# Nanobody mutations against a Barnesiella intestinihominis T9SS sorting domain

The surface covered by this nanobody lay mostly on β-strands of a T9SS type A sorting domain-containing protein from Barnesiella intestinihominis. It mixed isoleucine, valine and aromatic side chains with polar and acidic ones, and extended into neighbouring loops.

Target sequence: MRIYPTTVSGELFVCGAESPIYICNLAGHIVSIIDTTEEITVVDMSRLVAGVYLVRTGDKVVRLVKL

Starting nanobody: QVQLVESGGGVVQAGGSLRLSCAASGSLSSNSIMAWYRQAPGNVRRLVAAISASSGFINYEDSVRGRFTISRDNAENTVSLQMNSLKPEDTAIYYCNVQDAAFGNSRATSSWGQGTQVTVSS

Computed backbone of the complex, before any changes:
């Protein structure tokens, strides 16, 4: 699983994810769950508050910064 | 609903070039991603290349990197795939795909074209 960009204001691109994709804040709250069947998924991050988030799919976790 | 129409497929000799084009009808979101997939006989459909609306994100399958170039014209709602140095293993049905951005708790949704045949003879 890869994400781009790792510092995001608008769109996050998630490659090779296992469905579902969880976006979590550092407090451990799930703020978004995206069900996907595609090799590349685009996620709209523009409505999330600025901060650090974790993107989790299967047993993989990647950290990102929302501006 | 978005409708996708592919064109540009055909028969070409190994080492040759083809340019595929895909026109979208209807409204695309400003954060959509467009892609080309291909399916060879007896195989699953696999990603070839993808490009974001801004062209800031471009992704290629390893076997086509350096030979194929994806491009997008947002004014014409068109994605193209320039295929150079074609090999017999590139023979497949090529499909255009568009996916809108997901937000909140949602299912990612996408639209597919009918496919266009590319045949590379040795």
């Amino acid at each position: 699983m890869r994400i781009y960009p790792t510092t995001v204001s608008g769109e996050l691109f998630v490659c090779g994810a296992e469905s579902p994709i969880y976006i979590c804040n550092l407090a451990g709250h799930i703020v978004s769950i995206i069900d996907t069947t595609e090799e590349i998924t685009v996620v709209d991050m523009s409505r999330l508050v600025a901060g650090v988030y974790l993107v989790r799919t299967g047993d993989k976790v990647v950290r990102l910064v929302k501006l | 609903q978005v409708q996708l129409v592919e064109s540009g497929g055909g028969v070409v000799q190994a080492g040759g070039s083809l340019r595929l084009s895909c026109a979208a009808s209807g409204s695309l979101s400003s954060n959509s991603i467009m892609a080309w997939y291909r399916q060879a006989p007896g195989n699953v459909r696999r990603l070839v290349a993808a490009i974001s609306a801004s062209s800031g994100f471009i992704n290629y399958e390893d076997s086509v990197r350096g030979r194929f170039t994806i491009s997008r014209d947002n004014a014409e709602n068109t994605v193209s795939l320039q295929m150079n140095s074609l090999k017999p293993e590139d023979t497949a049905i090529y499909y255009c795909n568009v996916q809108d951005a997901a937000f909140g708790n949602s299912r990612a949704t996408s639209s597919w074209g009918q496919g266009t045949q590319v045949t590379v003879s040795s």

All structures and binding outcomes here were computational estimates, and none was measured. Residues are numbered sequentially along each chain, not by an antibody scheme. Each round mutated the running best, initially the starting nanobody, which could not be placed reliably on the target.

## Round 1: Q99R/R107K

Q99R/R107K, both in CDR3, was predicted to impair binding. The pair added one positive charge and exchanged another, but neither version had a dependable pose, so contacts could not explain the loss.

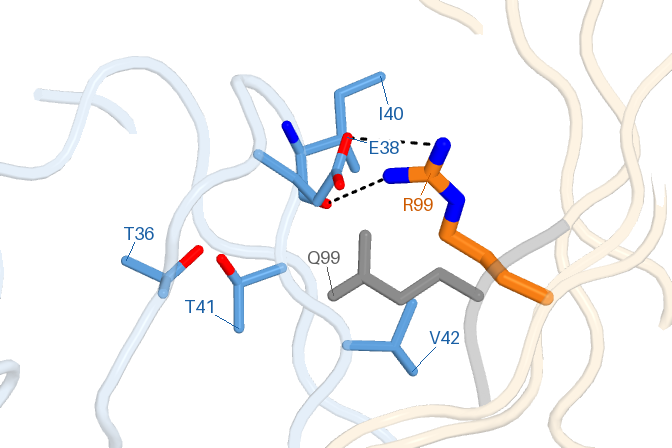
Binder Q99R near target T36, E38 and I40 to V42, with the old side chain gray, the new one orange and target residues blue. Dashes in these pictures mark polar contacts in a single prediction; the text counts only contacts that most of the models share.

## Round 2: Q99N/D100V

With Q99N/D100V in CDR3, predicted affinity stayed about level. Binder N99 hydrogen-bonded to the backbone of target I40, and binder V100 grazed target V42. These contacts brought no clear advantage, and the pair was not kept.

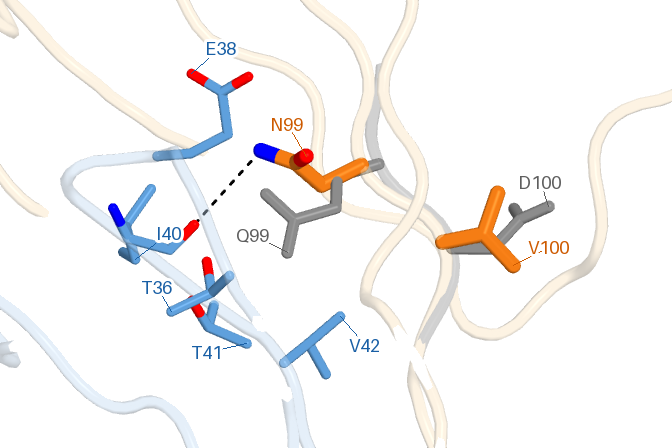
Binder Q99N/D100V with target T36, E38, I40, T41 and V42.

## Round 3: G56L/A102Q/R107K

The modelled interaction got weaker with G56L/A102Q/R107K. Two small residues in CDR2 and CDR3 grew larger, and an arginine became lysine. The binder's placement remained uncertain, leaving the cause open.

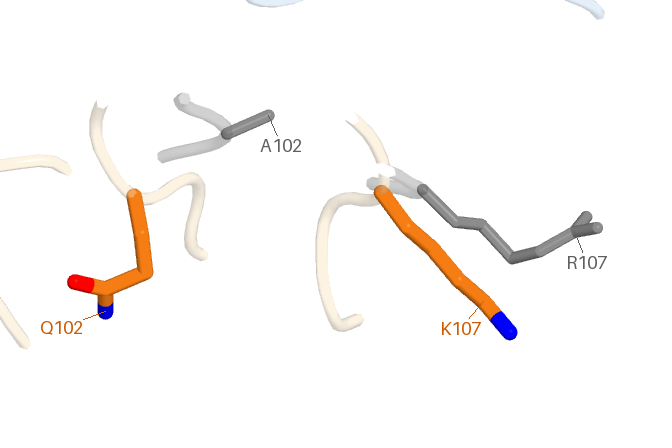
Binder A102Q/R107K, with the old binder laid onto the new pose.

## Round 4: I33V/A50P/N105L

I33V/A50P/N105L, one mutation in each CDR, had little predicted effect. A shorter CDR1 side chain, a proline in CDR2 and a hydrophobic residue in CDR3 together produced no settled interface, and were dropped.

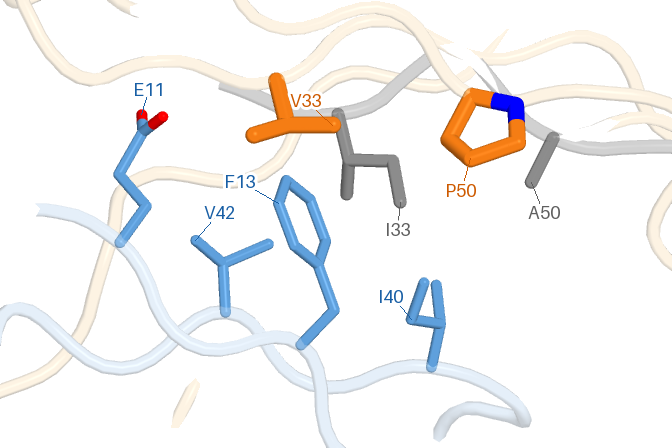
Binder I33V/A50P with target E11, F13, I40 and V42.

## Round 5: S30N/S32A/A108W

Predicted affinity fell with S30N/S32A/A108W. Two CDR1 serines were replaced and CDR3 gained a bulky aromatic ring, but there was no trustworthy pose from which to assign the loss.

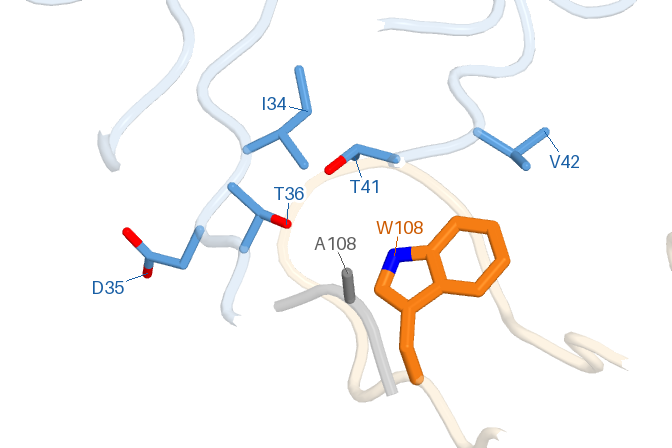
Binder A108W with target I34, D35, T36, T41 and V42.

## Round 6: G104D/R107W

G104D/R107W was expected to reduce affinity. It made CDR3 more negative, adding an acid and removing an arginine. That might suit a partly acidic surface poorly, though no reliable contacts supported the inference.

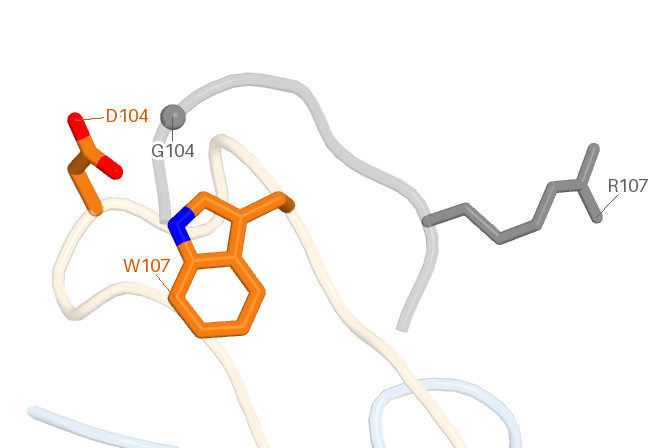
Binder G104D/R107W, with the old binder superposed on the new pose.

## Round 7: S30R

S30R left the modelled interaction essentially unchanged. A long, positive side chain in CDR1 did not resolve where the binder sat, and the starting nanobody remained the running best.

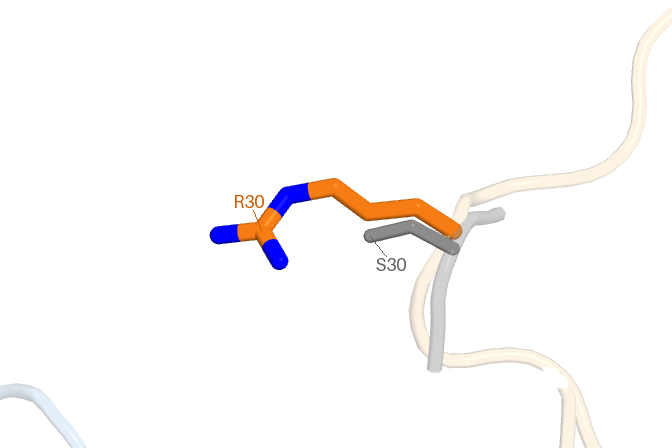
Binder S30R, with no target residue close enough to be drawn.

## Round 8: I33L/G56W/G104L

I33L/G56W/G104L was predicted to improve binding greatly, and became the running best. A defined interface appeared, involving all three new side chains. In CDR1, L33 rested against target F13, I40 and V42. In CDR2, W56 lay against target Y4, P5 and F13, while L104 in CDR3 reached target S32 and L48.

Two glycines had given way to large nonpolar side chains, which plausibly anchored the loops by covering hydrophobic surface. No mutation was tried alone, so the credit belonged to the set.

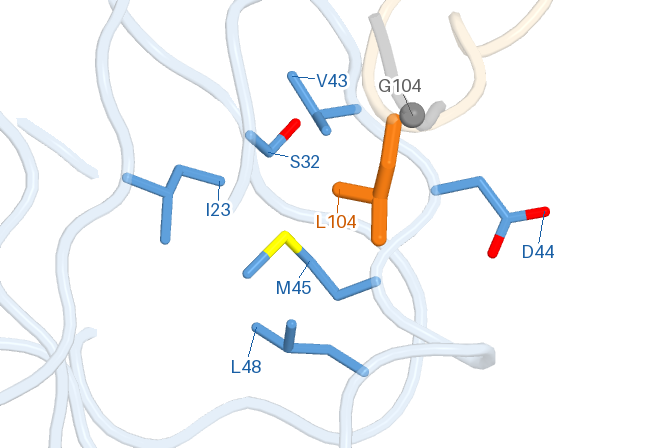
Binder G104L with target I23, S32, V43, D44, M45 and L48.

## Round 9: S106H/R107Y/A108Q

The predicted effect of S106H/R107Y/A108Q was strongly negative. In the running best, this CDR3 stretch paired with the target like an added β-strand: binder S106 made backbone hydrogen bonds with target I33 and D35, and binder A108 with target D35. Binder R107 and A108 also leaned on target D35 and T36, respectively. The variant lost its defined pose, perhaps because the new side chains disturbed that close pairing.

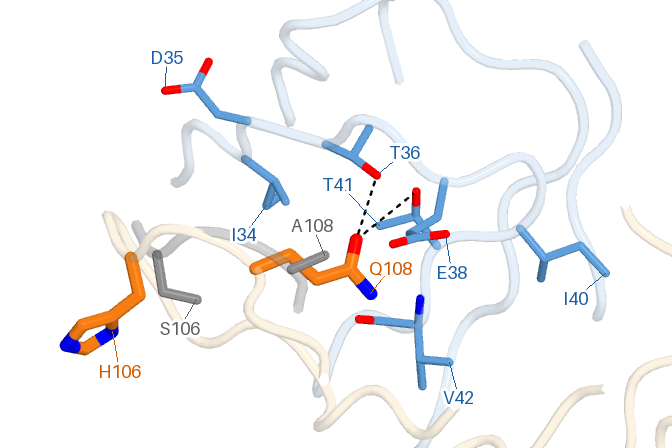
Binder S106H/A108Q with target I34 to T36, E38 and I40 to V42.

## Round 10: A102I/L104I

Predicted affinity fell sharply with A102I/L104I in CDR3. Binder I102 kept the backbone bonds to target V42 and D44 and added contact with target I34. Binder I104 still met target S32 but no longer reached L48. Nearby, binder N105 lost its packing against target S32, and binder S106 its bond to target I33. Two β-branched residues may have distorted the loop, although their effects could not be separated.

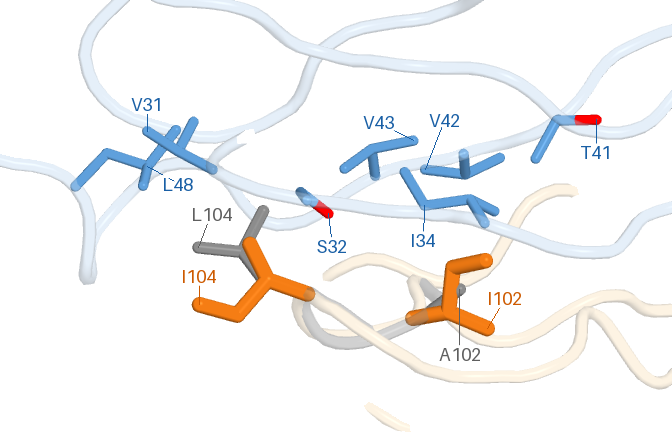
Binder A102I/L104I with target residues including S32, I34, V42 and L48.

## Round 11: D100E/N105W

D100E/N105W in CDR3 was expected to enhance affinity, and both mutations were carried forward. Binder position 100 only brushed target V42, before and after. Binder N105 had contacted target S32 and hydrogen-bonded with S32 and I33. The tryptophan gave up the bonds to target I33 but spread across target I30, V31, S32 and I33, keeping the bond to S32 and adding one to the V31 backbone.

An indole offers both a broad nonpolar face and a hydrogen-bond donor, which seemed to suit this stretch. Its contribution was not isolated from that of D100E, however.

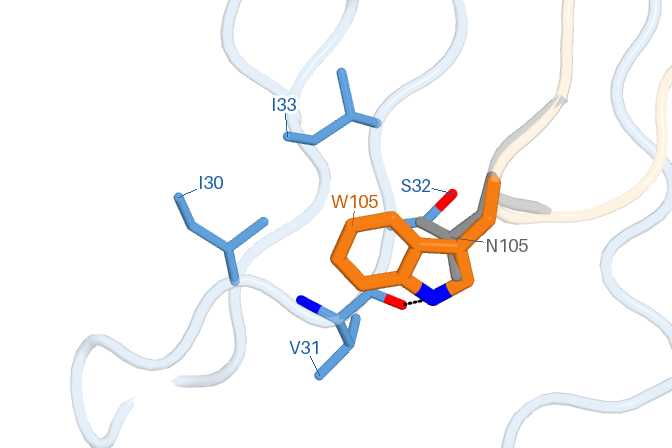
Binder N105W with target I30, V31, S32 and I33.

## Round 12: S30G/N31D/L33R

The modelled interaction became much weaker with S30G/N31D/L33R in CDR1. Binder N31 had rested on target E11, which binder S30 just reached, and binder L33 had covered target F13, I40 and V42. Afterwards the binder could no longer be placed reliably. An acid beside a glutamate and a charge in a hydrophobic patch were both plausible causes.

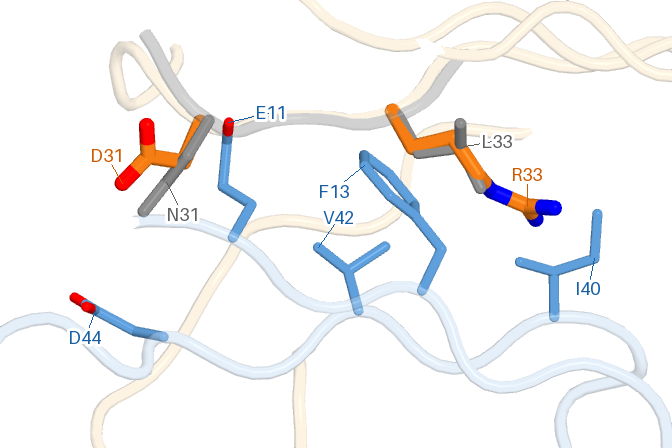
Binder N31D/L33R laid onto the earlier design's pose, with target E11, F13, I40, V42 and D44.

## Round 13: F103P

Predicted affinity rose with F103P, which joined the running best. Binder F103 in CDR3 had packed against target D44, whereas the proline only skimmed target I34 and D44, so added contact did not explain the gain. Proline restricts the backbone and may have favored the loop shape that held binder A102 and L104 against the target.

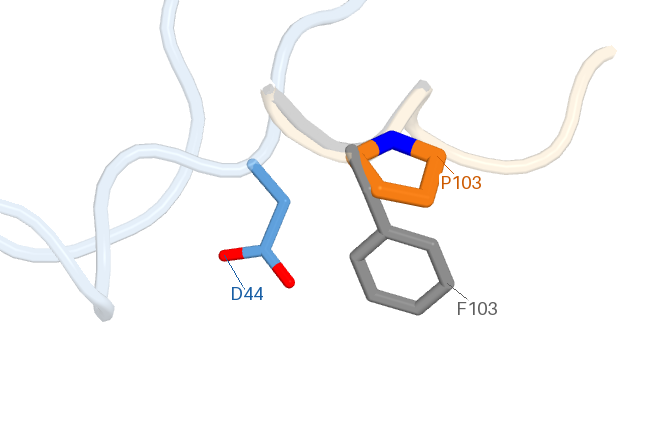
Binder F103P beside target D44.

## Round 14: L33G/S106G

L33G/S106G was predicted to impair binding severely. Without its side chain, CDR1 position 33 lost target I40 and scarcely reached F13 and V42. Binder F57 and N59 also lost target I40, and binder N31 lost target E11. New contacts from binder A53, Q99 and L104 did not compensate.

In CDR3, G106 kept the backbone bonds to target I33 and D35. The contacts therefore pointed toward the missing leucine, though extra flexibility at position 106 could also have mattered.

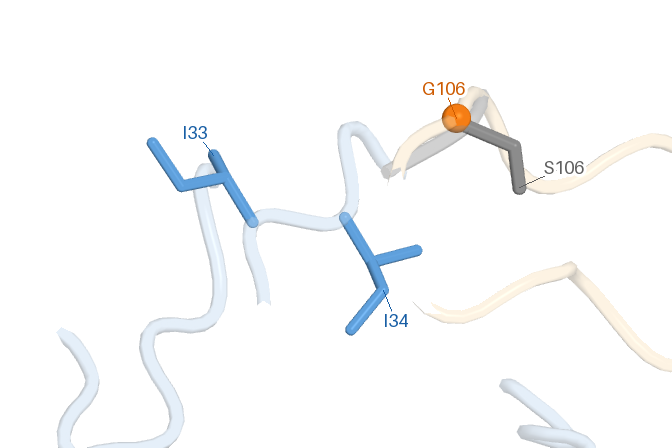
Binder S106G with target I33 and I34.

## Round 15: A101V

A101V had a negative predicted effect. Binder A101 in CDR3 lay against target V42 and D44, and valine kept both while adding target V43. The extra contact did not help, possibly because a branched side chain fitted poorly beside the backbone pairing of binder A102.

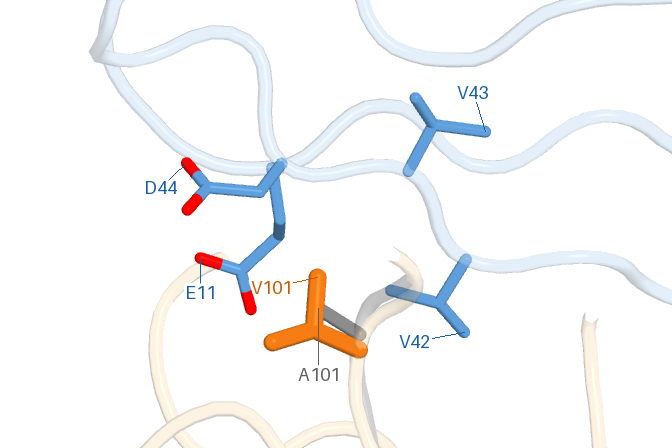
Binder A101V with target E11, V42, V43 and D44.

## Round 16: S52V

S52V in CDR2 was expected to reduce affinity. Both serine and valine touched target F13, but with valine present, binder L33 and F57 lost contact with that ring. Binder L47 also lost its backbone hydrogen bond to target E39, while binder N31 gained a bond to target E11. The larger residue seemed to displace its neighbours from an already well-covered phenylalanine.

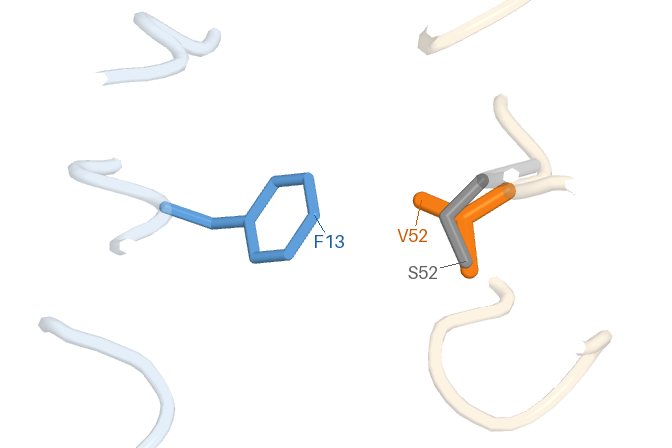
Binder S52V beside target F13.

## Round 17: R107D

With R107D, predicted affinity fell steeply. Binder R107 in CDR3 had lain against target D35 and formed a salt bridge with it. Aspartate removed that pairing and put two negative charges close together. As a single mutation, it gave the clearest evidence that complementary charge mattered here.

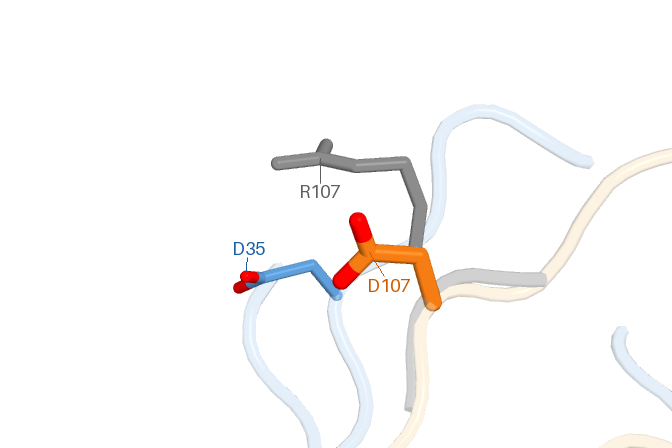
Binder R107D beside target D35.

## Round 18: L104F/S110A

L104F/S110A in CDR3 made the modelled interaction far weaker. Binder F104 retained target S32 and L48 and also reached I23, V31, V43 and M45. Binder S110 had hydrogen-bonded to target E38 through both backbone and side chain, whereas alanine hardly met it, and binder Q99 lost contact with target T41. The lost polar anchor, an oversized ring, or both could have been responsible.

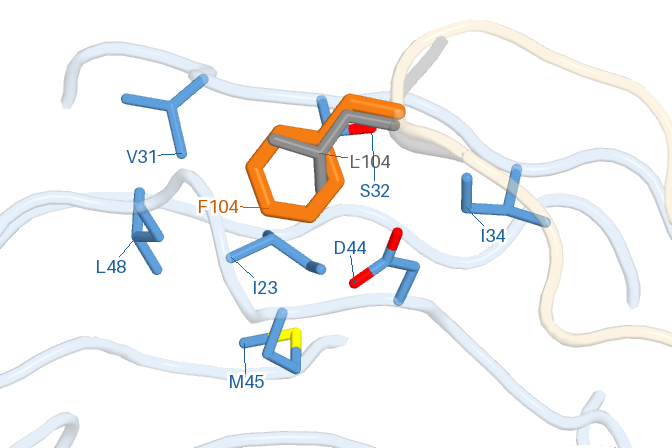
Binder L104F with target residues including I23, V31, S32, M45 and L48.

## Round 19: A101G/L104F/S106P

A101G/L104F/S106P had a large negative predicted effect. These CDR3 positions had supplied packing against target V42, D44, S32 and L48, and backbone bonds to target I33 and D35. No dependable pose survived. Proline lacks the amide hydrogen used in strand pairing, making S106P a reasonable suspect, but the flexible glycine and larger phenylalanine could not be excluded.

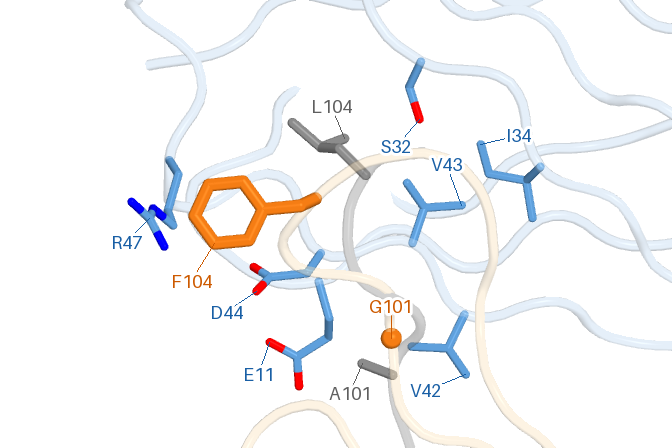
Binder A101G/L104F with target E11, S32, I34, V42 to D44 and R47.

## Final design: I33L/G56W/D100E/F103P/G104L/N105W

The best design overall came from round 13 and also carried the mutations of rounds 8 and 11. It had a confidently modelled interface and was predicted to bind far better than the start.

Final nanobody: QVQLVESGGGVVQAGGSLRLSCAASGSLSSNSLMAWYRQAPGNVRRLVAAISASSWFINYEDSVRGRFTISRDNAENTVSLQMNSLKPEDTAIYYCNVQEAAPLWSRATSSWGQGTQVTVSS

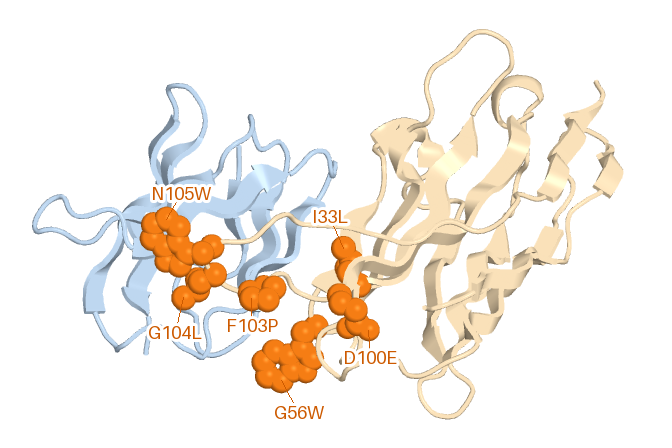
The whole final complex, with the target pale blue, the binder pale orange and side chains that differ from the start as orange spheres.

## What the target wanted from a binder

The predictions favored hydrophobic cover over target F13, I40 and V42, with leucine at binder position 33, support from binder F57 and N59, and a small serine at 52. Binder W56 arrived with the defined pose but was not among the final contacts, so its role stayed uncertain. Framework residues Y37 and L47 met target E39.

In CDR3, they favored leucine at 104 reaching target L48, tryptophan at 105 across target I30 to I33, and proline at 103. Binder A102, S106 and A108 paired with the target's backbone, and binder Q99 bonded to it through its side chain. Target D35 was matched by positive binder R107, and target E38 by the hydroxyl and backbone of binder S110.

The predictions disfavored an acid at binder position 107 and valine at 52 or 101. Combined mutations also cast doubt on glycine or arginine at 33, isoleucine or phenylalanine at 104, replacing the small backbone-pairing residues, and removing the hydroxyl at 110. Once the pose was established, larger side chains often added contacts while predicted affinity fell, so the predictions favored added bulk only where the surrounding packing and strand pairing largely survived.